Target, a putative surface protein with fasciclin (FAS1) repeats from Jannaschia, possibly a single domain of it: MTLKALGAELCLATPTSAASLAELVRADARLSLLAAALDAAGLTGTIAQEGRFTVYAPTDDAFAALRPGLFEALLAAENRAQLTELLRYHLDDRVLTTRDLPNRVIRVQTLLDKSRICLERRGDGMVVIDANGGMAQVTEADIRADNGVLHVIDRVLVPGGIPVCEDLAD

Starting design, a 118-residue nanobody: EVQLQESGGGLVQAGGSLRLSCAASGSIPSSNDMGWYRQAPGKQREVVAVIIFRDFILYVDSVKGRFTISRDNAKNTVYLQMNSLKPEDTAVYYCNVALDMNPDSEEWGKGTLVTVSS

Folding the sequences together gives this model.
Amino acid sequence: MTLKALGAELCLATPTSAASLAELVRADARLSLLAAALDAAGLTGTIAQEGRFTVYAPTDDAFAALRPGLFEALLAAENRAQLTELLRYHLDDRVLTTRDLPNRVIRVQTLLDKSRICLERRGDGMVVIDANGGMAQVTEADIRADNGVLHVIDRVLVPGGIPVCEDLAD
Amino acid sequence: EVQLQESGGGLVQAGGSLRLSCAASGSIPSSNDMGWYRQAPGKQREVVAVIIFRDFILYVDSVKGRFTISRDNAKNTVYLQMNSLKPEDTAVYYCNVALDMNPDSEEWGKGTLVTVSS
């Protein structure tokens, strides 16, 4: 009985060292521009902390699809405030998985103050709708980290007004 | 859909000033980005100044402190005040309107030439 309770099993136990959201973003070859942008904005530490976060992570292809020169301009040091606001629009201080979504479109807040996105379940997946009605498809959902969940998206979310999404009365 | 007309280009000596205007007509979204790009001979088109996220203004480093972008929403017009002009500012300047940073529904003007002599 004591052998099962002894340090041999405790020493052999896998530590709970699951990767943080920051580590997942850095390790994913599709997300190299997001990783660079988070570093430039000083937000990598935010998603490395203990807590409960959701990251909507645009791919490098999504950033490359932005109008020429705008992302590069946001990376300049004097534009860090604007880059930070863009990136905070992709963050939530809650864990929101596809299983958490109701069978309706919901409006949620982001880490960008007074901002909103809409989340819509689409079969087993989801769509994220930004302030301007831009639809980002979640191409890989529910990637688990030790401090939250990562959703890979195919379009950069752009803040603005409050998006038009509301509960549908059925 | 949207038509854009630039004006205010011309020939100016280094150190001089110009004011570019771009009037937009047609079906203009109530939420939009407007801005100025430029293309020098033999170079790719580059951003000069853009008003994004309704109120964030971005400038390329080479024009910061010298150029000022503004807009008059009642006239659907964007302006570029260009001060302390340098020969390297010589380019065709293009007005641009877009829904946001993504390229959906973006439109370009025909361009206005700015020549800065030394």

The site combines helical target residues, including L70, L74, Q82, E85 and L86, with loops that carry L66, R67, N132 and the stretch from R155 to G161. The binder starts with CDR2 against the helices and CDR3 along the loops. Numbering is sequential along each chain rather than by an antibody scheme. Every structure and outcome here is a computed prediction, with no experiment to confirm it. Each trial makes its swaps in the binder and is compared with the working design, the best so far.

## Trial 1: A98S

A98S in CDR3 is predicted to diminish binding sharply. The alanine rests against target R67, and with serine there is no reliable pose to examine. A hydroxyl may be poorly accommodated in this spot. The starting sequence remains the working design.

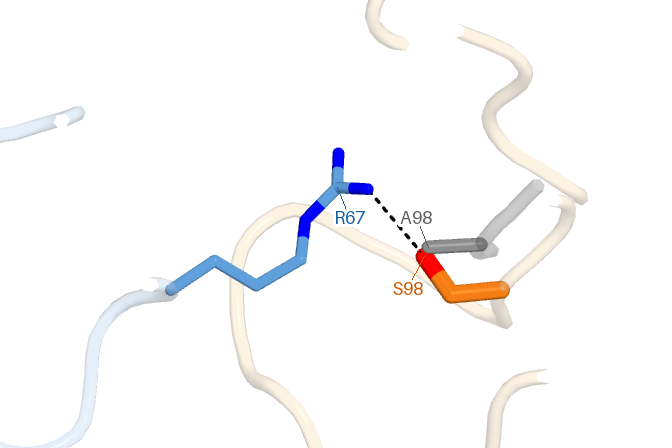
A98S beside target R67, with the old side chain in gray, the new one in orange and target residues in blue. Throughout, dashed lines are the polar contacts of just the one model drawn; the description keeps to bonds found in a majority of the models.

## Trial 2: D100G

D100G, also in CDR3, is computed to be strongly unfavorable. D100 lies near the like-charged target D130, but it also hydrogen bonds to N132, touches V158 and bonds to R67 through its backbone. The glycine variant cannot be placed with confidence, perhaps because it removes a side chain and loosens the loop at once. The aspartate stays.

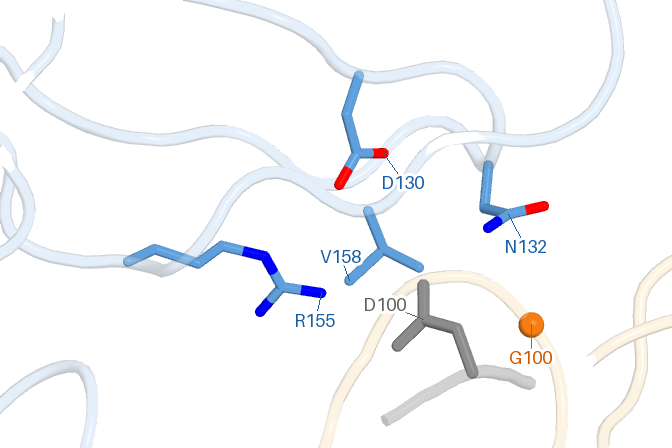
D100G, laid onto the earlier design's pose, with target D130, N132, R155 and V158.

## Trial 3: V50L and F53N

V50L with F53N in CDR2 brings a large predicted loss. V50 touches target L70, while F53 covers a nonpolar patch of target L86, V158 and P159. Asparagine seems a poor match for that patch, but the variant has no dependable pose and either swap could be responsible. Neither is kept.

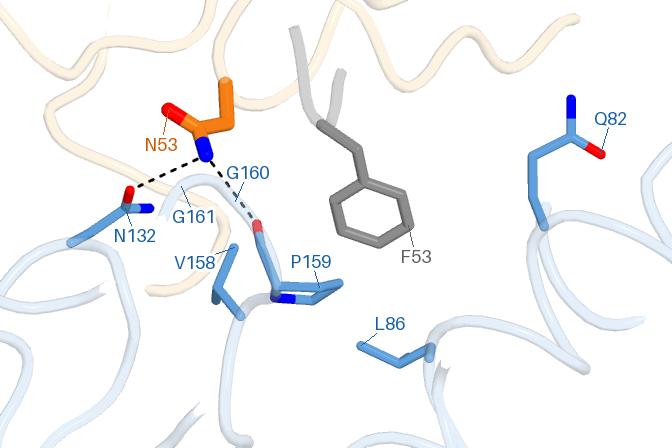
F53N with target Q82, L86, V158 and P159.

## Trial 4: S105T

S105T in CDR3 is predicted to be neutral. Neither serine nor threonine makes lasting contact with the target, so the added methyl group probably has little to act on. The working design is unchanged.

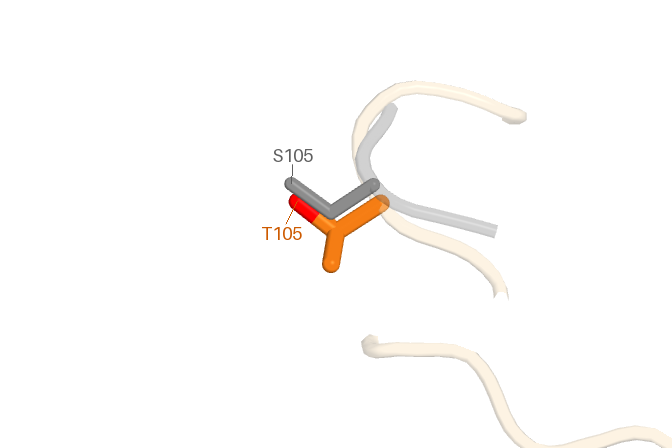
S105T, with no target residue near enough to be drawn.

## Trial 5: L99K and N102H

L99K and N102H in CDR3 are together predicted to boost binding. K99 still lies against target N132, as leucine did, and adds a hydrogen bond to its backbone, although binder D100 loses its own bond to N132. H102 preserves the asparagine's bond to the target V156 backbone and extends its packing from R155 to L66 and V156. The ring plausibly helps by covering more surface while remaining polar, but the two swaps cannot be separated. Both enter the working design.

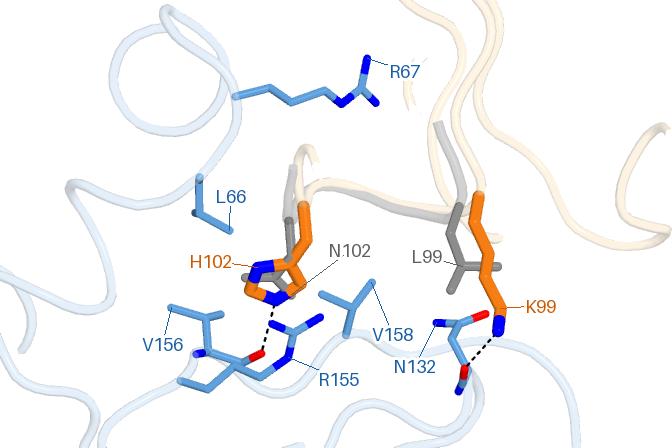
L99K and N102H with target L66, N132, R155 and V156.

## Trial 6: D33E and M101L

D33E in CDR1 with M101L in CDR3 gives a predicted gain. The longer E33 retains the salt bridge to target R67. L101 keeps the methionine's backbone bond to R67 and its contacts with target L70 and V158, and now reaches L86. A branched side chain may fit this nonpolar cluster better, though the credit belongs to the pair. Binder Y37 also gains a hydrogen bond to R67, and binder I52 meets target Q82. Both swaps carry forward.

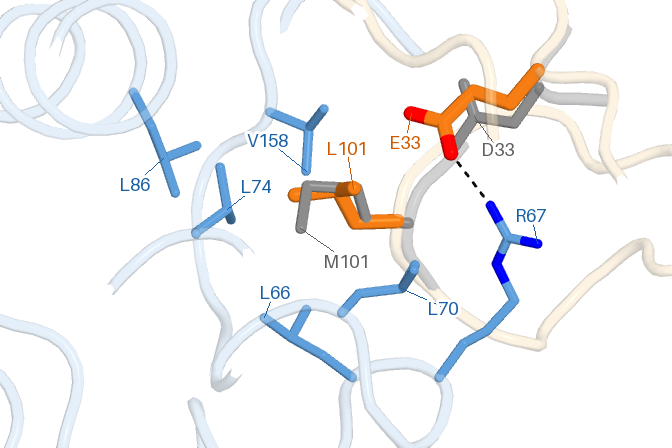
D33E and M101L with target R67, L70, L86 and V158.

## Trial 7: F53Y and F56W

The CDR2 pair F53Y and F56W is inferior by the score. Y53 leaves the target's L86, V158 and P159 to hydrogen bond with the G160 backbone. W56 trades the phenylalanine's contact with target A81 for L74 and L86, keeps Q82 and hydrogen bonds to E85. The new bonds may not repay moving the ring at 53 off its patch, or the loss of a salt bridge between binder R54 and target E85. Both phenylalanines stay.

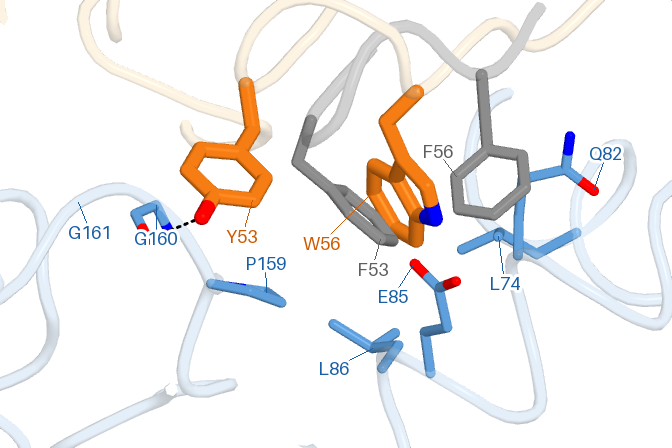
F53Y and F56W with target L74, Q82, E85, L86 and G160.

## Trial 8: F53I and L58W

F53I with L58W in CDR2 is predicted to be severely deleterious. I53 abandons the nonpolar patch and only grazes target Q82 and E85. W58 holds the leucine's contacts with target A73 and N79 but loses L74. Binder I52 and I57 also let go of target Q82, suggesting that CDR2 sits less snugly with these shapes. The pair is dropped.

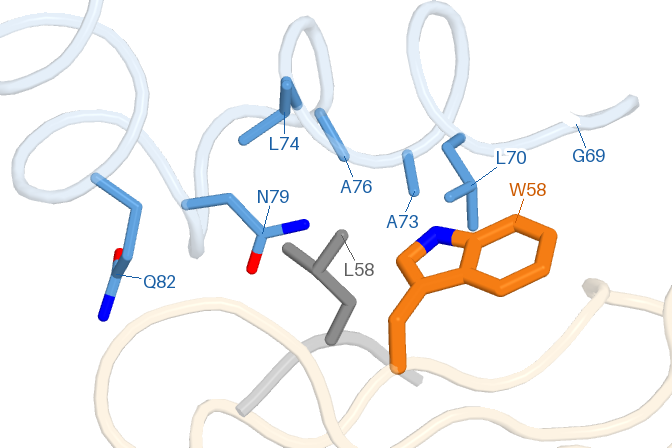
L58W with target A73, L74, N79 and Q82.

## Trial 9: P103A

A predicted loss follows from P103A in CDR3. Alanine touches target R67 as proline does and adds a backbone bond to target A65, while binder Y37 loses its bond to R67. The contacts give no clear explanation, though proline's rigidity may help shape the loop. P103 is retained.

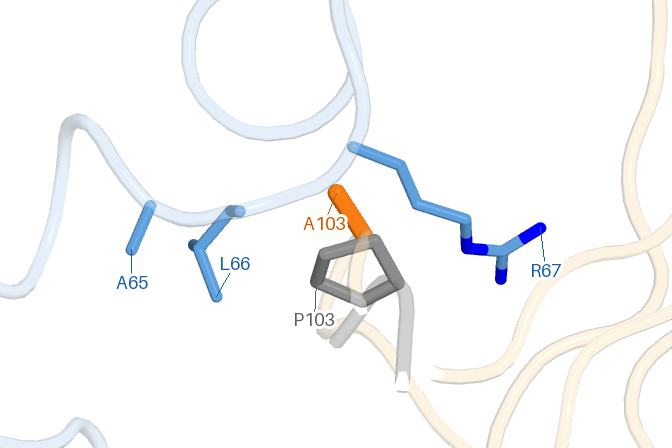
P103A with target A65, L66 and R67.

## Trial 10: F56R

F56R in CDR2 is predicted to be beneficial. The phenylalanine lies against target A81, Q82 and E85, whereas arginine concentrates on E85 and forms a salt bridge with it. Binder R54 gives up its own bridge to E85 and bonds to the target G160 backbone, and binder F53 picks up Q82. A positive charge appears to suit this acidic spot better than a nonpolar ring. R56 joins the working design.

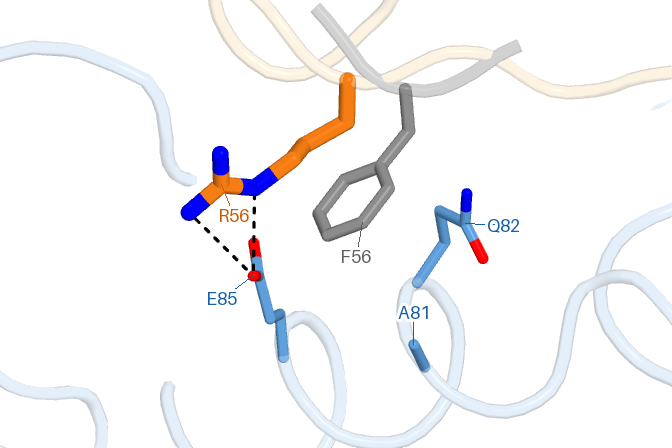
F56R with target A81, Q82 and E85.

## Trial 11: F53L and R56Y

Combining F53L and R56Y in CDR2 is computed to be highly unfavorable. L53 reaches target Q82 and P159 but no longer L86 or V158. Y56 touches Q82 and offers E85 a hydrogen bond in place of the salt bridge. Thinner nonpolar coverage and the missing charge could both contribute. F53 and R56 remain.

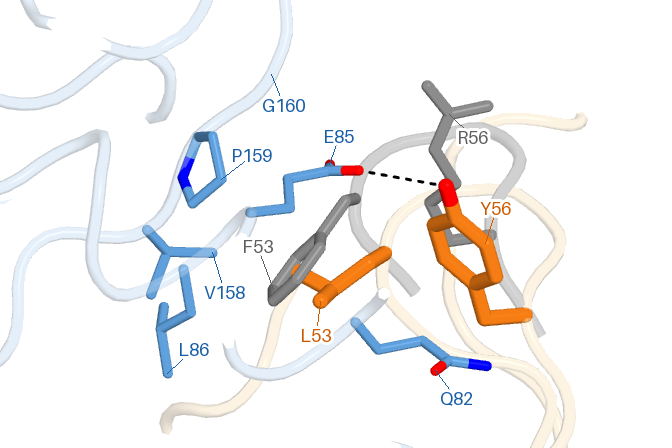
F53L and R56Y with target Q82, E85, L86, V158 and P159.

## Trial 12: H102F

H102F in CDR3 is predicted to diminish binding. Phenylalanine keeps the contacts with target L66, R155 and V156 and adds A65, but it cannot supply the hydrogen bond to the V156 backbone. Target R155 also switches its salt bridge from binder D104 to D100. Since asparagine and histidine both make the V156 bond, a polar group seems to matter here more than extra packing. Histidine stays.

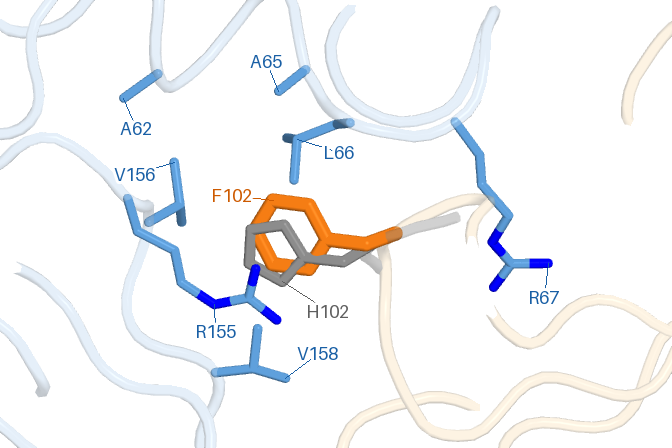
H102F with target A65, L66, R155 and V156.

## Trial 13: A98W

A98W in CDR3 is far inferior by the score. Tryptophan touches target L70 as well as R67, but binder E33 loses its salt bridge to R67 and binder K99 its bond to the target N132 backbone. The bulky ring probably crowds its neighbors out of position. Taken with the serine result, this suggests a space suited to something both small and nonpolar, and A98 is kept.

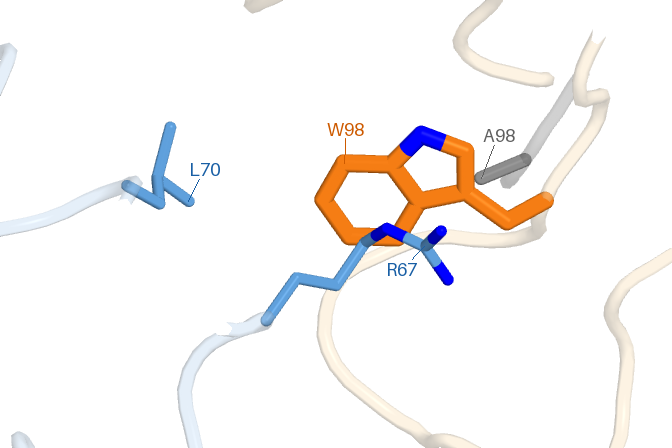
A98W with target R67 and L70.

## Trial 14: L101Q and H102V

L101Q with H102V in CDR3 produces a steep predicted loss. Q101 leaves target L70, L86 and V158, loses the backbone bond to R67 and takes over the histidine's place against L66, R155 and V156. V102 has no consistent contact at all. The loop appears to rearrange, leaving the nonpolar cluster without its leucine. Neither swap is adopted.

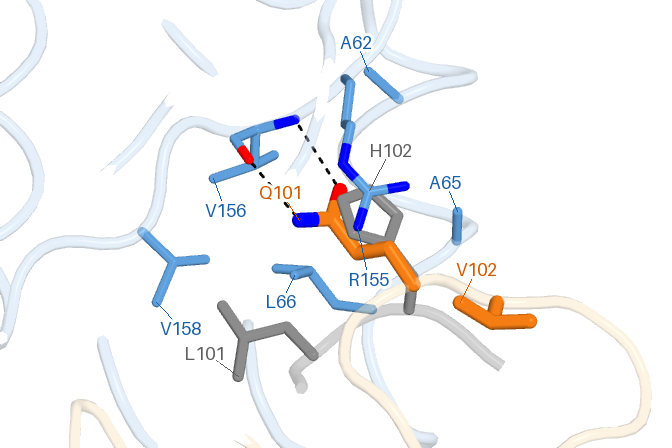
L101Q and H102V, with the old binder laid onto the new pose, beside target L66, R155, V156 and V158.

## Trial 15: F53T and D104S

F53T in CDR2 and D104S in CDR3 are jointly predicted to be deleterious. T53 touches target P159 and bonds to its backbone, but gives up Q82, L86 and V158. S104 loses the aspartate's salt bridge to target R155 and finds no replacement. Binder R54 gains contacts with target E85, L112 and P159, which apparently do not compensate. The working design stands.

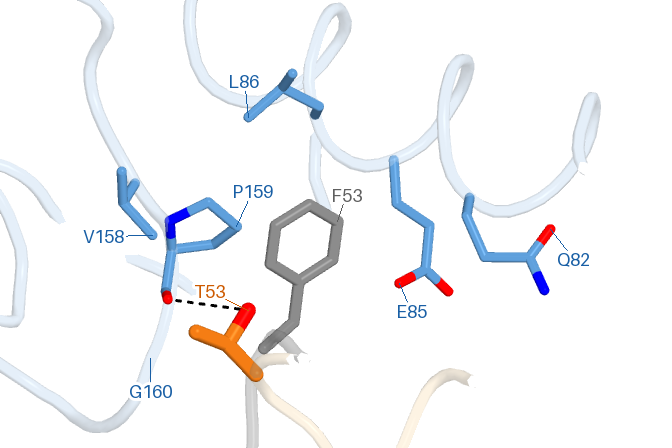
F53T with target Q82, L86, V158 and P159.

## Trial 16: I52N and N96Y

I52N in CDR2 with N96Y in CDR3 is computed to be unfavorable. N52 only brushes target Q82, where isoleucine sits firmly. Y96 leans on target R67 without the asparagine's hydrogen bond, and binder Y37 loses its bond to R67 too. Binder F53 also slips off target Q82 and L86. Either region could account for the result, and both swaps are set aside.

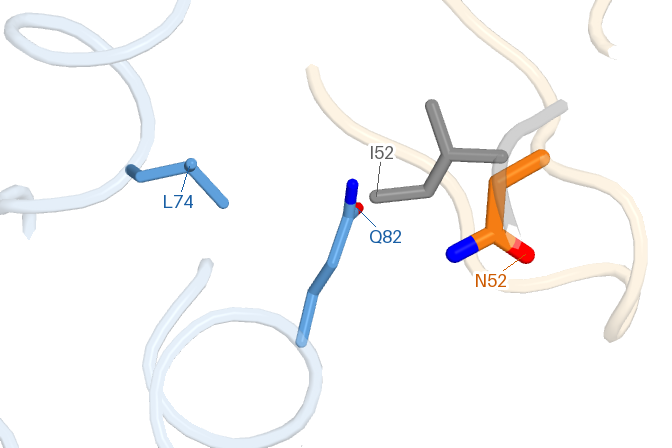
I52N with target L74 and Q82.

## The resulting design

The best design overall carries D33E, F56R, L99K, M101L and N102H. It is far superior to the start by the score, and its interface is predicted with confidence.

Final sequence: EVQLQESGGGLVQAGGSLRLSCAASGSIPSSNEMGWYRQAPGKQREVVAVIIFRDRILYVDSVKGRFTISRDNAKNTVYLQMNSLKPEDTAVYYCNVAKDLHPDSEEWGKGTLVTVSS

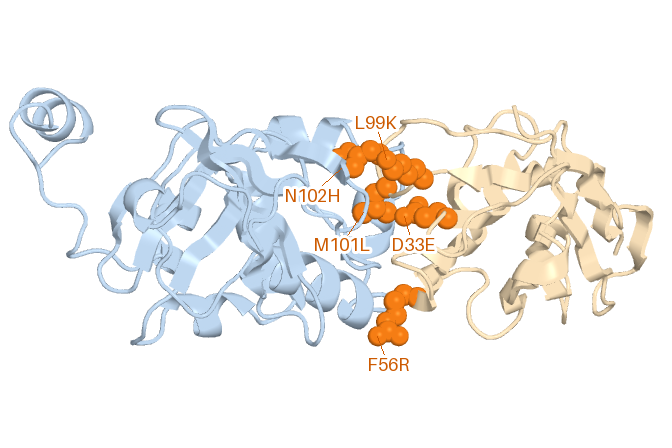
The whole final complex, with the target in pale blue, the binder in pale orange and side chains that differ from the start as orange spheres.

## What this target wants

The predictions favor a binder that surrounds target R67. The binder's acidic E33 and E106 pair with its charge, Y37 and N96 hydrogen bond to it, the backbone at 100 and 101 holds it, and A98 and P103 lie against it.

On the target's nonpolar surface, they favor leucine at binder position 101, against L66, L70, L86 and V158, and phenylalanine at 53, over L86, V158 and P159. Every variant that replaces F53 is a predicted loss, although each carries a second swap.

Around this core, they favor matched polar groups on the binder: arginine at 56 for target E85, and histidine at 102 to pack while bonding to the target V156 backbone. Binder K99 at target N132 and binder D104 at target R155 fit the same pattern, on evidence from paired swaps only.

The changes to avoid are bulk or a hydroxyl at binder position 98, glycine at 100, alanine at 103 and a purely nonpolar side chain at 102. Added contacts are not enough for a predicted gain when they displace the ones already holding the interface.